# Fitting a minibinder to an exposed hydrophobic helix

A helix with exposed phenylalanines, leucines and valines offers a binder plenty to bury, but covering it also takes water away from nearby polar groups, which then need new partners. That was the problem on this bacterial phosphomevalonate dehydratase small subunit-like domain-containing protein, whose greasy patch has acidic residues at one end and serines and threonines at the other.

Target sequence: MGRIILPGRFIIYGLAHATALVSREPLSFWGGYDWQTGEIIDRRHTLSGQVASGKILALPFTRGSSTTTAVLLEAIRNDTAPAAILTTATDFFFALASVVADELYATTLPLIALSEADFGLLRSGDDVEITPQGEVVVQRP

Starting minibinder, 77 residues in three helices: QDFLEILDRALKRLDKEVEGVFTAEELKKSKEEFKEDMEEEIKKADDPDEKEKLEKMYSKFVDFLEKMIEELEKKEQ

All structures and changes in binding were computed, not measured. Each variant was made from the baseline, the best design so far, and compared with it. Substitutions always refer to the binder.

## 1. Asp37 to Leu

Following Asp37 to Leu, the binder was predicted to bind about as tightly as the baseline, which was kept. On helix 2, the aspartate had hydrogen-bonded to target Ser65. Leucine's side chain cannot do that, but the variant's placement was too uncertain to reveal any compensation.

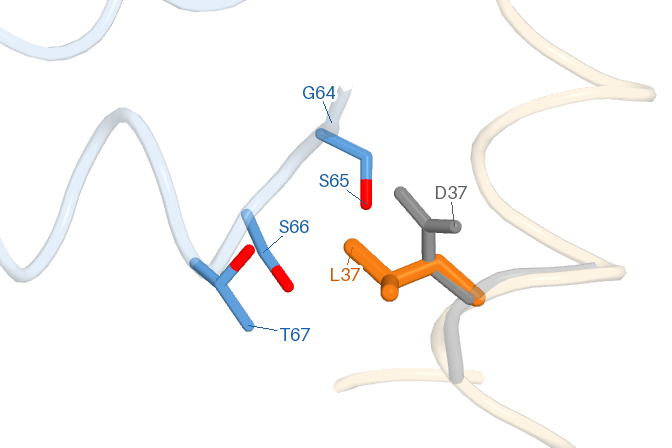
Asp37 to Leu overlaid on the baseline pose near target Ser65 and Ser66, with the old side chain gray, the new one orange and target residues blue. Dashes in these pictures mark polar contacts in a single prediction; the description keeps to bonds found in a majority of the models.

## 2. Phe34 to Thr

Introduced into the baseline, Phe34 to Thr produced little net change in predicted binding and was not retained. The helix 2 ring had rested against target Ser66 and Phe93, whereas threonine only grazed Phe93. A new hydrogen bond from binder Tyr58 to target Ser66 may have offset this and the reduced packing at target Thr90 and Asp91.

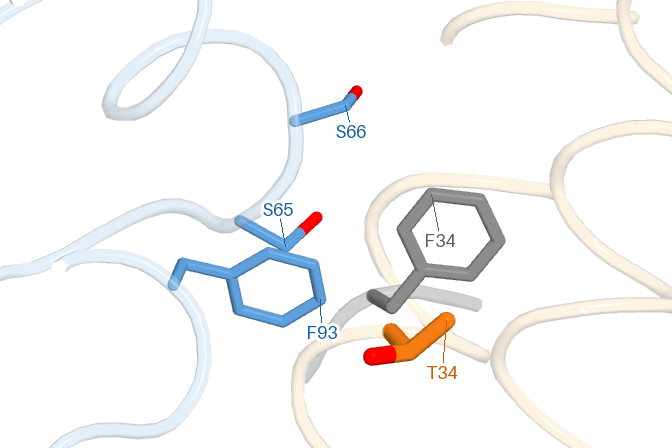
Phe34 to Thr beside target Ser65, Ser66 and Phe93.

## 3. Ile6 to Glu, Arg13 to His, Glu26 to Ser

With Ile6 to Glu, Arg13 to His and Glu26 to Ser, the complex was expected to be less stable, so the baseline stayed. Ile6 had touched target Leu104, Arg13 had formed salt bridges with target Asp102 and Glu103, and Glu26 had hydrogen-bonded to target Thr90. No reliable arrangement emerged. Shorter, mostly neutral histidine plausibly weakened the charge pairing, though any of the three could have contributed.

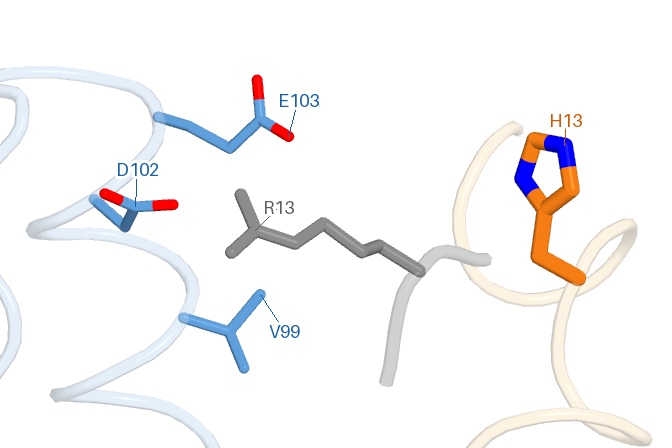
Arg13 to His overlaid on the baseline pose near target Val99, Asp102 and Glu103.

## 4. Leu7 to Gln, Asp37 to Asn

After Leu7 to Gln and Asp37 to Asn, the binder was predicted to hold less tightly, and both were dropped. Leu7 had no consistent target contact, while Asp37 bonded to target Ser65. The new geometry was uncertain. Since position 37 had tolerated leucine, polar glutamine disturbing the binder's own packing is one possible explanation.

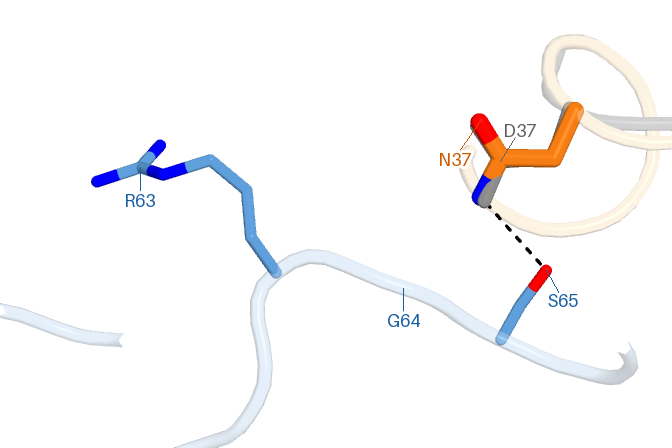
Asp37 to Asn beside target Arg63, Gly64 and Ser65.

## 5. Leu65 to Phe

Leu65 to Phe produced a gain in predicted binding and entered the baseline. Both side chains reached from helix 3 to target Phe92, but the broader aromatic ring probably fitted it better. Binder Val21 also gained a backbone hydrogen bond to target Thr90.

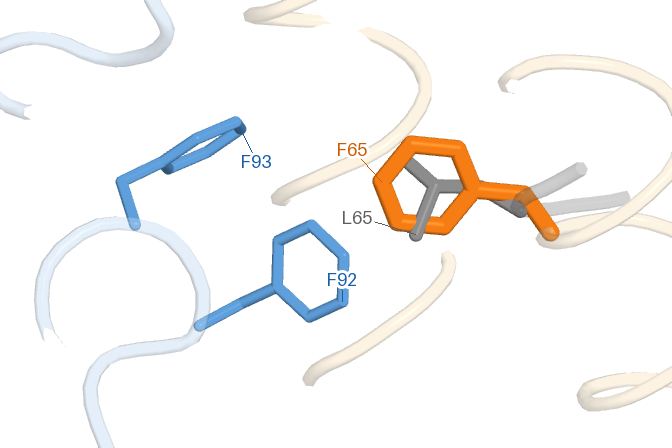
Leu65 to Phe beside target Phe92 and Phe93.

## 6. Ile6 to Met, Glu26 to Arg

Once the binder acquired Ile6 to Met and Glu26 to Arg, the modelled complex was far less stable, and neither was kept. Ile6 had lain against target Leu104, and Glu26 had only brushed target Thr90. Reversing a charge may have hurt, but without a trustworthy placement, contacts could not explain the loss.

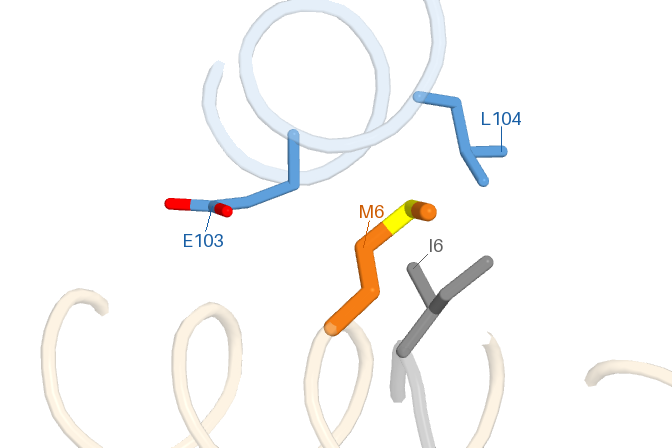
Ile6 to Met beside target Glu103 and Leu104.

## 7. Arg9 to Ser, Ala10 to Lys, Leu14 to Tyr

Following Arg9 to Ser, Ala10 to Lys and Leu14 to Tyr, predicted binding was far weaker, and the baseline stood. Along helix 1, Arg9 had paired with target Glu103, Ala10 had met target Val100, and Leu14 had nestled among target Phe92, Ala95, Leu96 and Val99. The new contacts were unresolved, but removing a salt bridge while crowding nonpolar surface with bulky polar groups was probably costly.

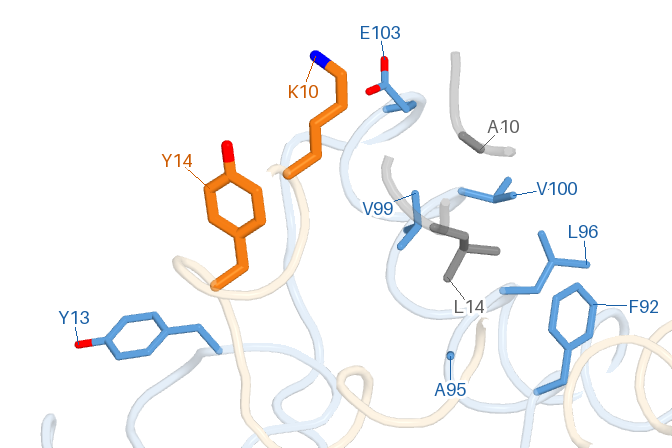
Leu14 to Tyr and Ala10 to Lys overlaid on the baseline pose near target Phe92, Leu96 and Val100.

## 8. Arg9 to Ser, Glu17 to Leu, Phe22 to Leu

Together, Arg9 to Ser, Glu17 to Leu and Phe22 to Leu produced a loss in computed binding and were discarded. Glu17 had skimmed target Ile12 and Val99, while the loop residue Phe22 had covered target Thr90 and Phe92. Losing that ring or the salt bridge to target Glu103 could explain the result, although the variant could not be positioned reliably.

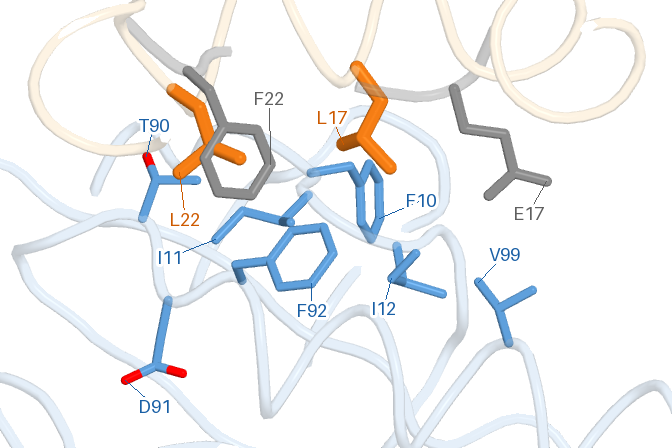
Phe22 to Leu and Glu17 to Leu overlaid on the baseline pose near target Ile12, Thr90 and Phe92.

## 9. Glu32 to Ala

With Glu32 to Ala, the complex was expected to be about as stable as before, and the baseline was unchanged. Neither side chain at this helix 2 position steadily engaged the target, which fits the neutral result.

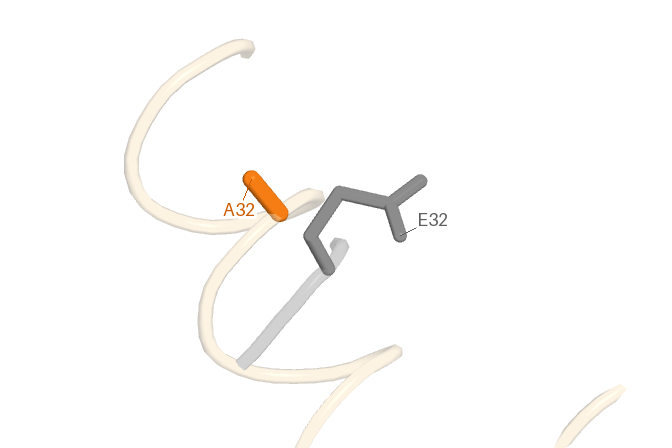
Glu32 to Ala, with no target residue close enough to draw.

## 10. Ile6 to Met, Glu26 to Asp, Phe34 to Leu

After Ile6 to Met, Glu26 to Asp and Phe34 to Leu, the binder was predicted to bind less tightly and was set aside. The original residues had respectively met target Leu104, grazed Thr90, and covered Ser66 and Phe93. Each substitution preserved charge or hydrophobicity, suggesting a problem of shape, but the model was too uncertain to locate it.

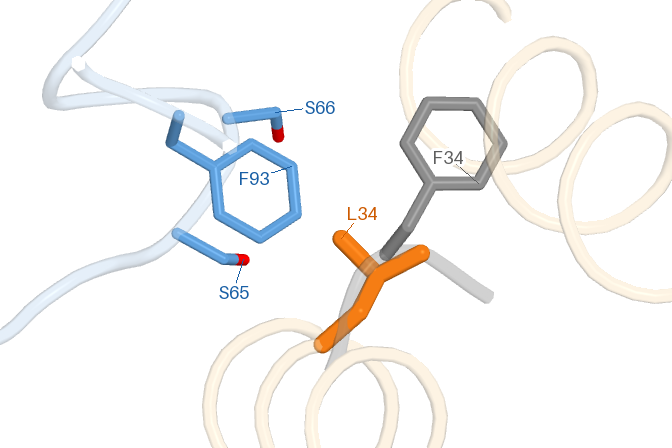
Phe34 to Leu beside target Ser65, Ser66 and Phe93.

## 11. Ile6 to Ala, Phe61 to Met

Introduced into the baseline, Ile6 to Ala and Phe61 to Met improved predicted binding, and both were carried forward. Alanine still reached target Leu104, and methionine on helix 3 preserved contact with target Phe92 and Leu96.

Binder Phe3 and Arg9 gained packing against target Val100 and Glu103 respectively, and Glu26 regained its hydrogen bond to target Thr90, while Leu14 left target Ala95. Smaller or more flexible side chains may have let the helices settle, though neither substitution was tested alone.

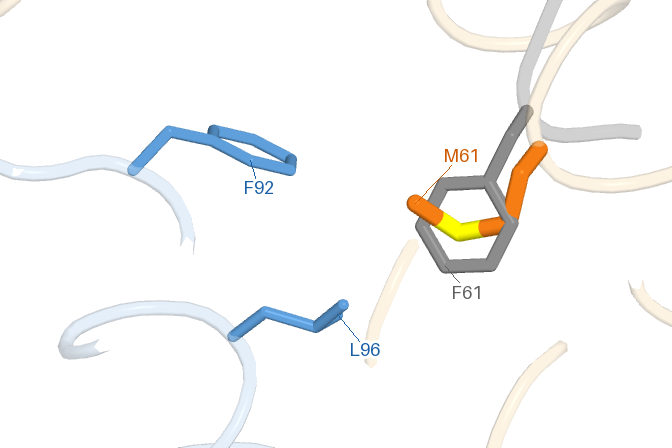
Phe61 to Met beside target Phe92 and Leu96.

## 12. Glu26 to Thr, Phe64 to Ile

With Glu26 to Thr and Phe64 to Ile, the modelled complex was less stable, so neither was adopted. Position 26 lost its hydrogen bond to target Thr90, and position 64 its contact with target Phe92, probably because the shorter side chains lacked reach. Binder Met68 came against Phe92, apparently without making up the difference.

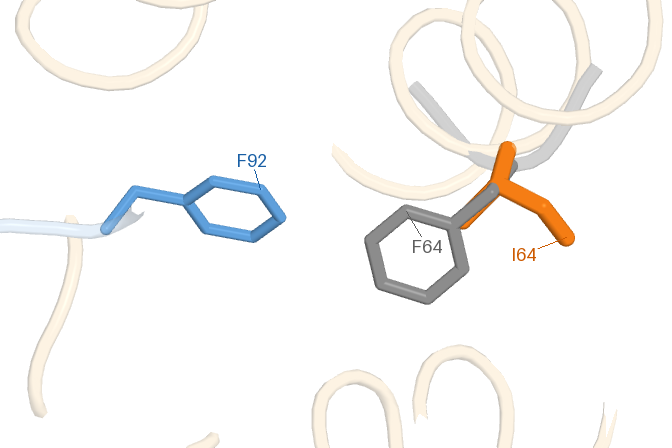
Phe64 to Ile beside target Phe92.

## 13. Phe3 to Ile, Phe22 to Ser, Asp37 to Tyr

Following Phe3 to Ile, Phe22 to Ser and Asp37 to Tyr, expected binding was far weaker, and the baseline remained. Phe3 had touched target Val100, Phe22 had spanned target Thr90, Asp91 and Phe92, and Asp37 had bonded to target Ser65. Small, polar serine seems a poor substitute for a ring, but no dependable structure emerged to separate the effects.

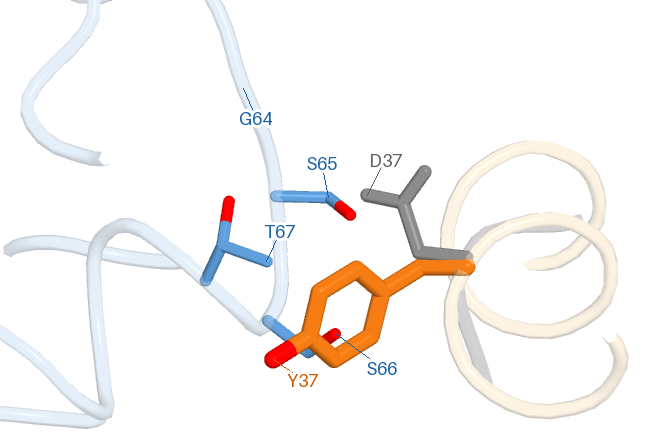
Asp37 to Tyr overlaid on the baseline pose near target Ser65, Ser66 and Thr67.

## 14. Asp2 to Leu, Ala10 to Ile, Glu26 to Arg

Asp2 to Leu, Ala10 to Ile and Glu26 to Arg produced a large loss in predicted binding and were dropped. Position 2 lost its faint contact with target Leu104. Isoleucine reached beyond target Val99 and Val100 to Glu103 and Leu104, while arginine traded the bond to target Thr90 for contact with Phe92. The binder shifted, perhaps to accommodate the bulk, and its Ala6, Val21 and Phe22 each lost packing.

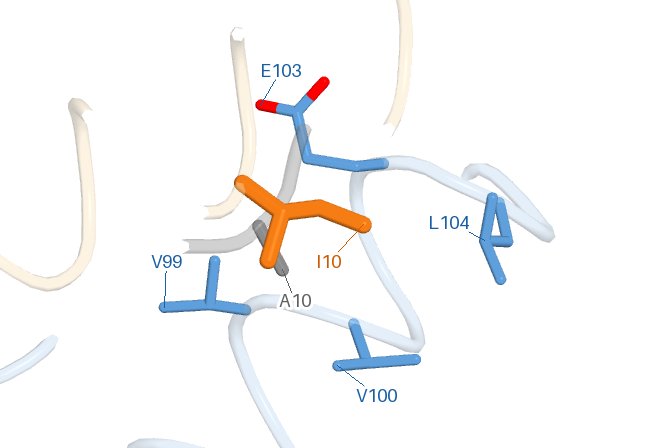
Ala10 to Ile beside target Val99, Val100, Glu103 and Leu104.

## 15. Glu17 to Val, Val21 to Asn, Glu33 to Asn

Once the binder acquired Glu17 to Val, Val21 to Asn and Glu33 to Asn, the complex was predicted to be far more stable, and this became the baseline. At the end of helix 1, Asn21 kept valine's contact with target Thr90, added target Ile11 and hydrogen-bonded to the target's Arg9. Val17, like glutamate, lightly touched target Ile11 and Ile12, and also brushed Ala95. Position 33 retained its backbone hydrogen bond to target Ser65.

Binder Leu14 exchanged target Phe92 for Ala95, Val18 picked up Phe92, and Glu26 lost its bond to Thr90. A better chemical match to the target's strand plausibly helped, but credit belongs to the set.

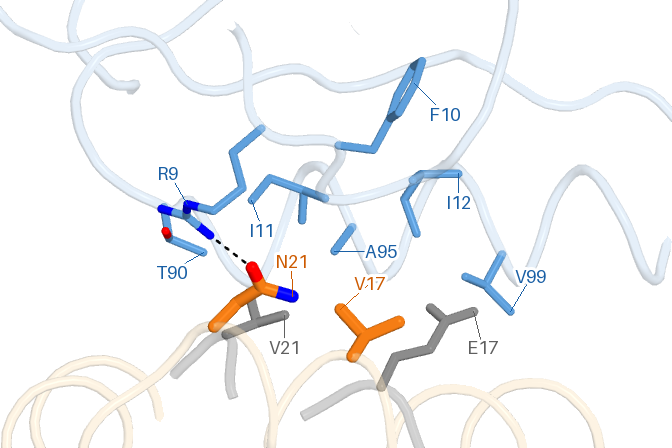
Val21 to Asn and Glu17 to Val beside target Arg9, Ile11, Ile12 and Thr90.

## 16. Arg13 to Trp

After Arg13 to Trp, the binder was predicted to bind less tightly, so arginine stayed. Tryptophan still lay against target Val99 and Asp102 but could not form the salt bridges to Asp102 and Glu103. This suggests that charge mattered here beyond packing alone.

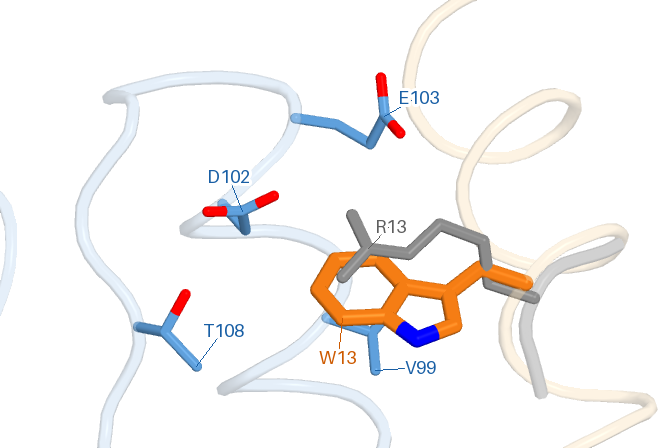
Arg13 to Trp beside target Val99, Asp102 and Glu103.

## 17. Val17 to Ala

Introduced into the baseline, Val17 to Ala lowered computed binding and was not kept. Valine had grazed target Ile11, Ile12 and Ala95, whereas alanine just reached Ile11. Even light hydrophobic coverage therefore seemed useful here.

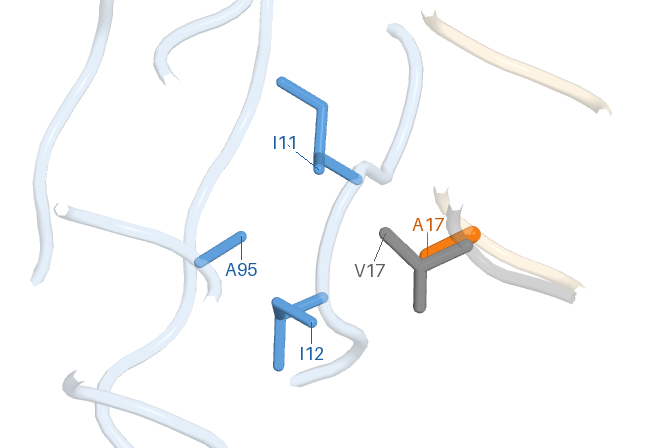
Val17 to Ala beside target Ile11, Ile12 and Ala95.

## What this target wants from a binder

The best design was variant 15, predicted to bind far better than the start. It carried Ile6 to Ala, Glu17 to Val, Val21 to Asn, Glu33 to Asn, Phe61 to Met and Leu65 to Phe.

Final sequence: QDFLEALDRALKRLDKVVEGNFTAEELKKSKENFKEDMEEEIKKADDPDEKEKLEKMYSKMVDFFEKMIEELEKKEQ

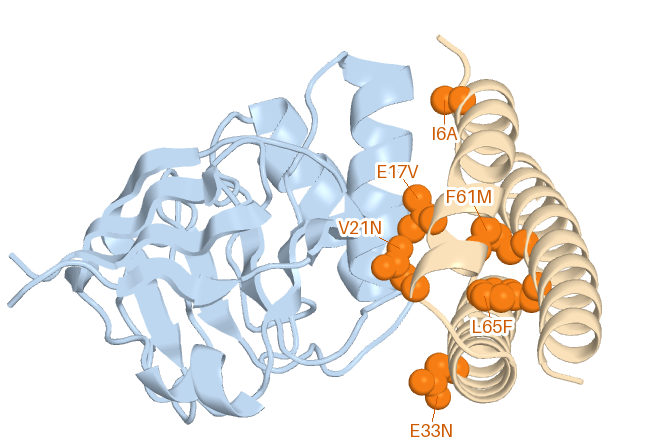
The whole final complex, with the target pale blue, the binder pale orange and side chains that differ from the start as orange spheres.

The predictions favored a hydrophobic, largely aromatic cover for target Phe92, Phe93 and Leu96, built around binder Leu14, Phe22, Met61, Phe64 and Phe65. Of these, only Phe65 was tested alone. At the acidic end they favored Arg13 opposite target Asp102 and Glu103, with binder Arg9 alongside and small alanines at positions 6 and 10. Near the target's strand, they preferred valine to alanine at 17, accompanied by a hydrogen-bonding asparagine at 21.

Binder positions 32, 34 and 37 each tolerated a single substitution. The predictions argued against removing the arginines' charge or shrinking Val17. Less certainly, since these changes came in combinations, they also disfavored bulk at 10, arginine at 26 and loss of the rings at 22 and 64.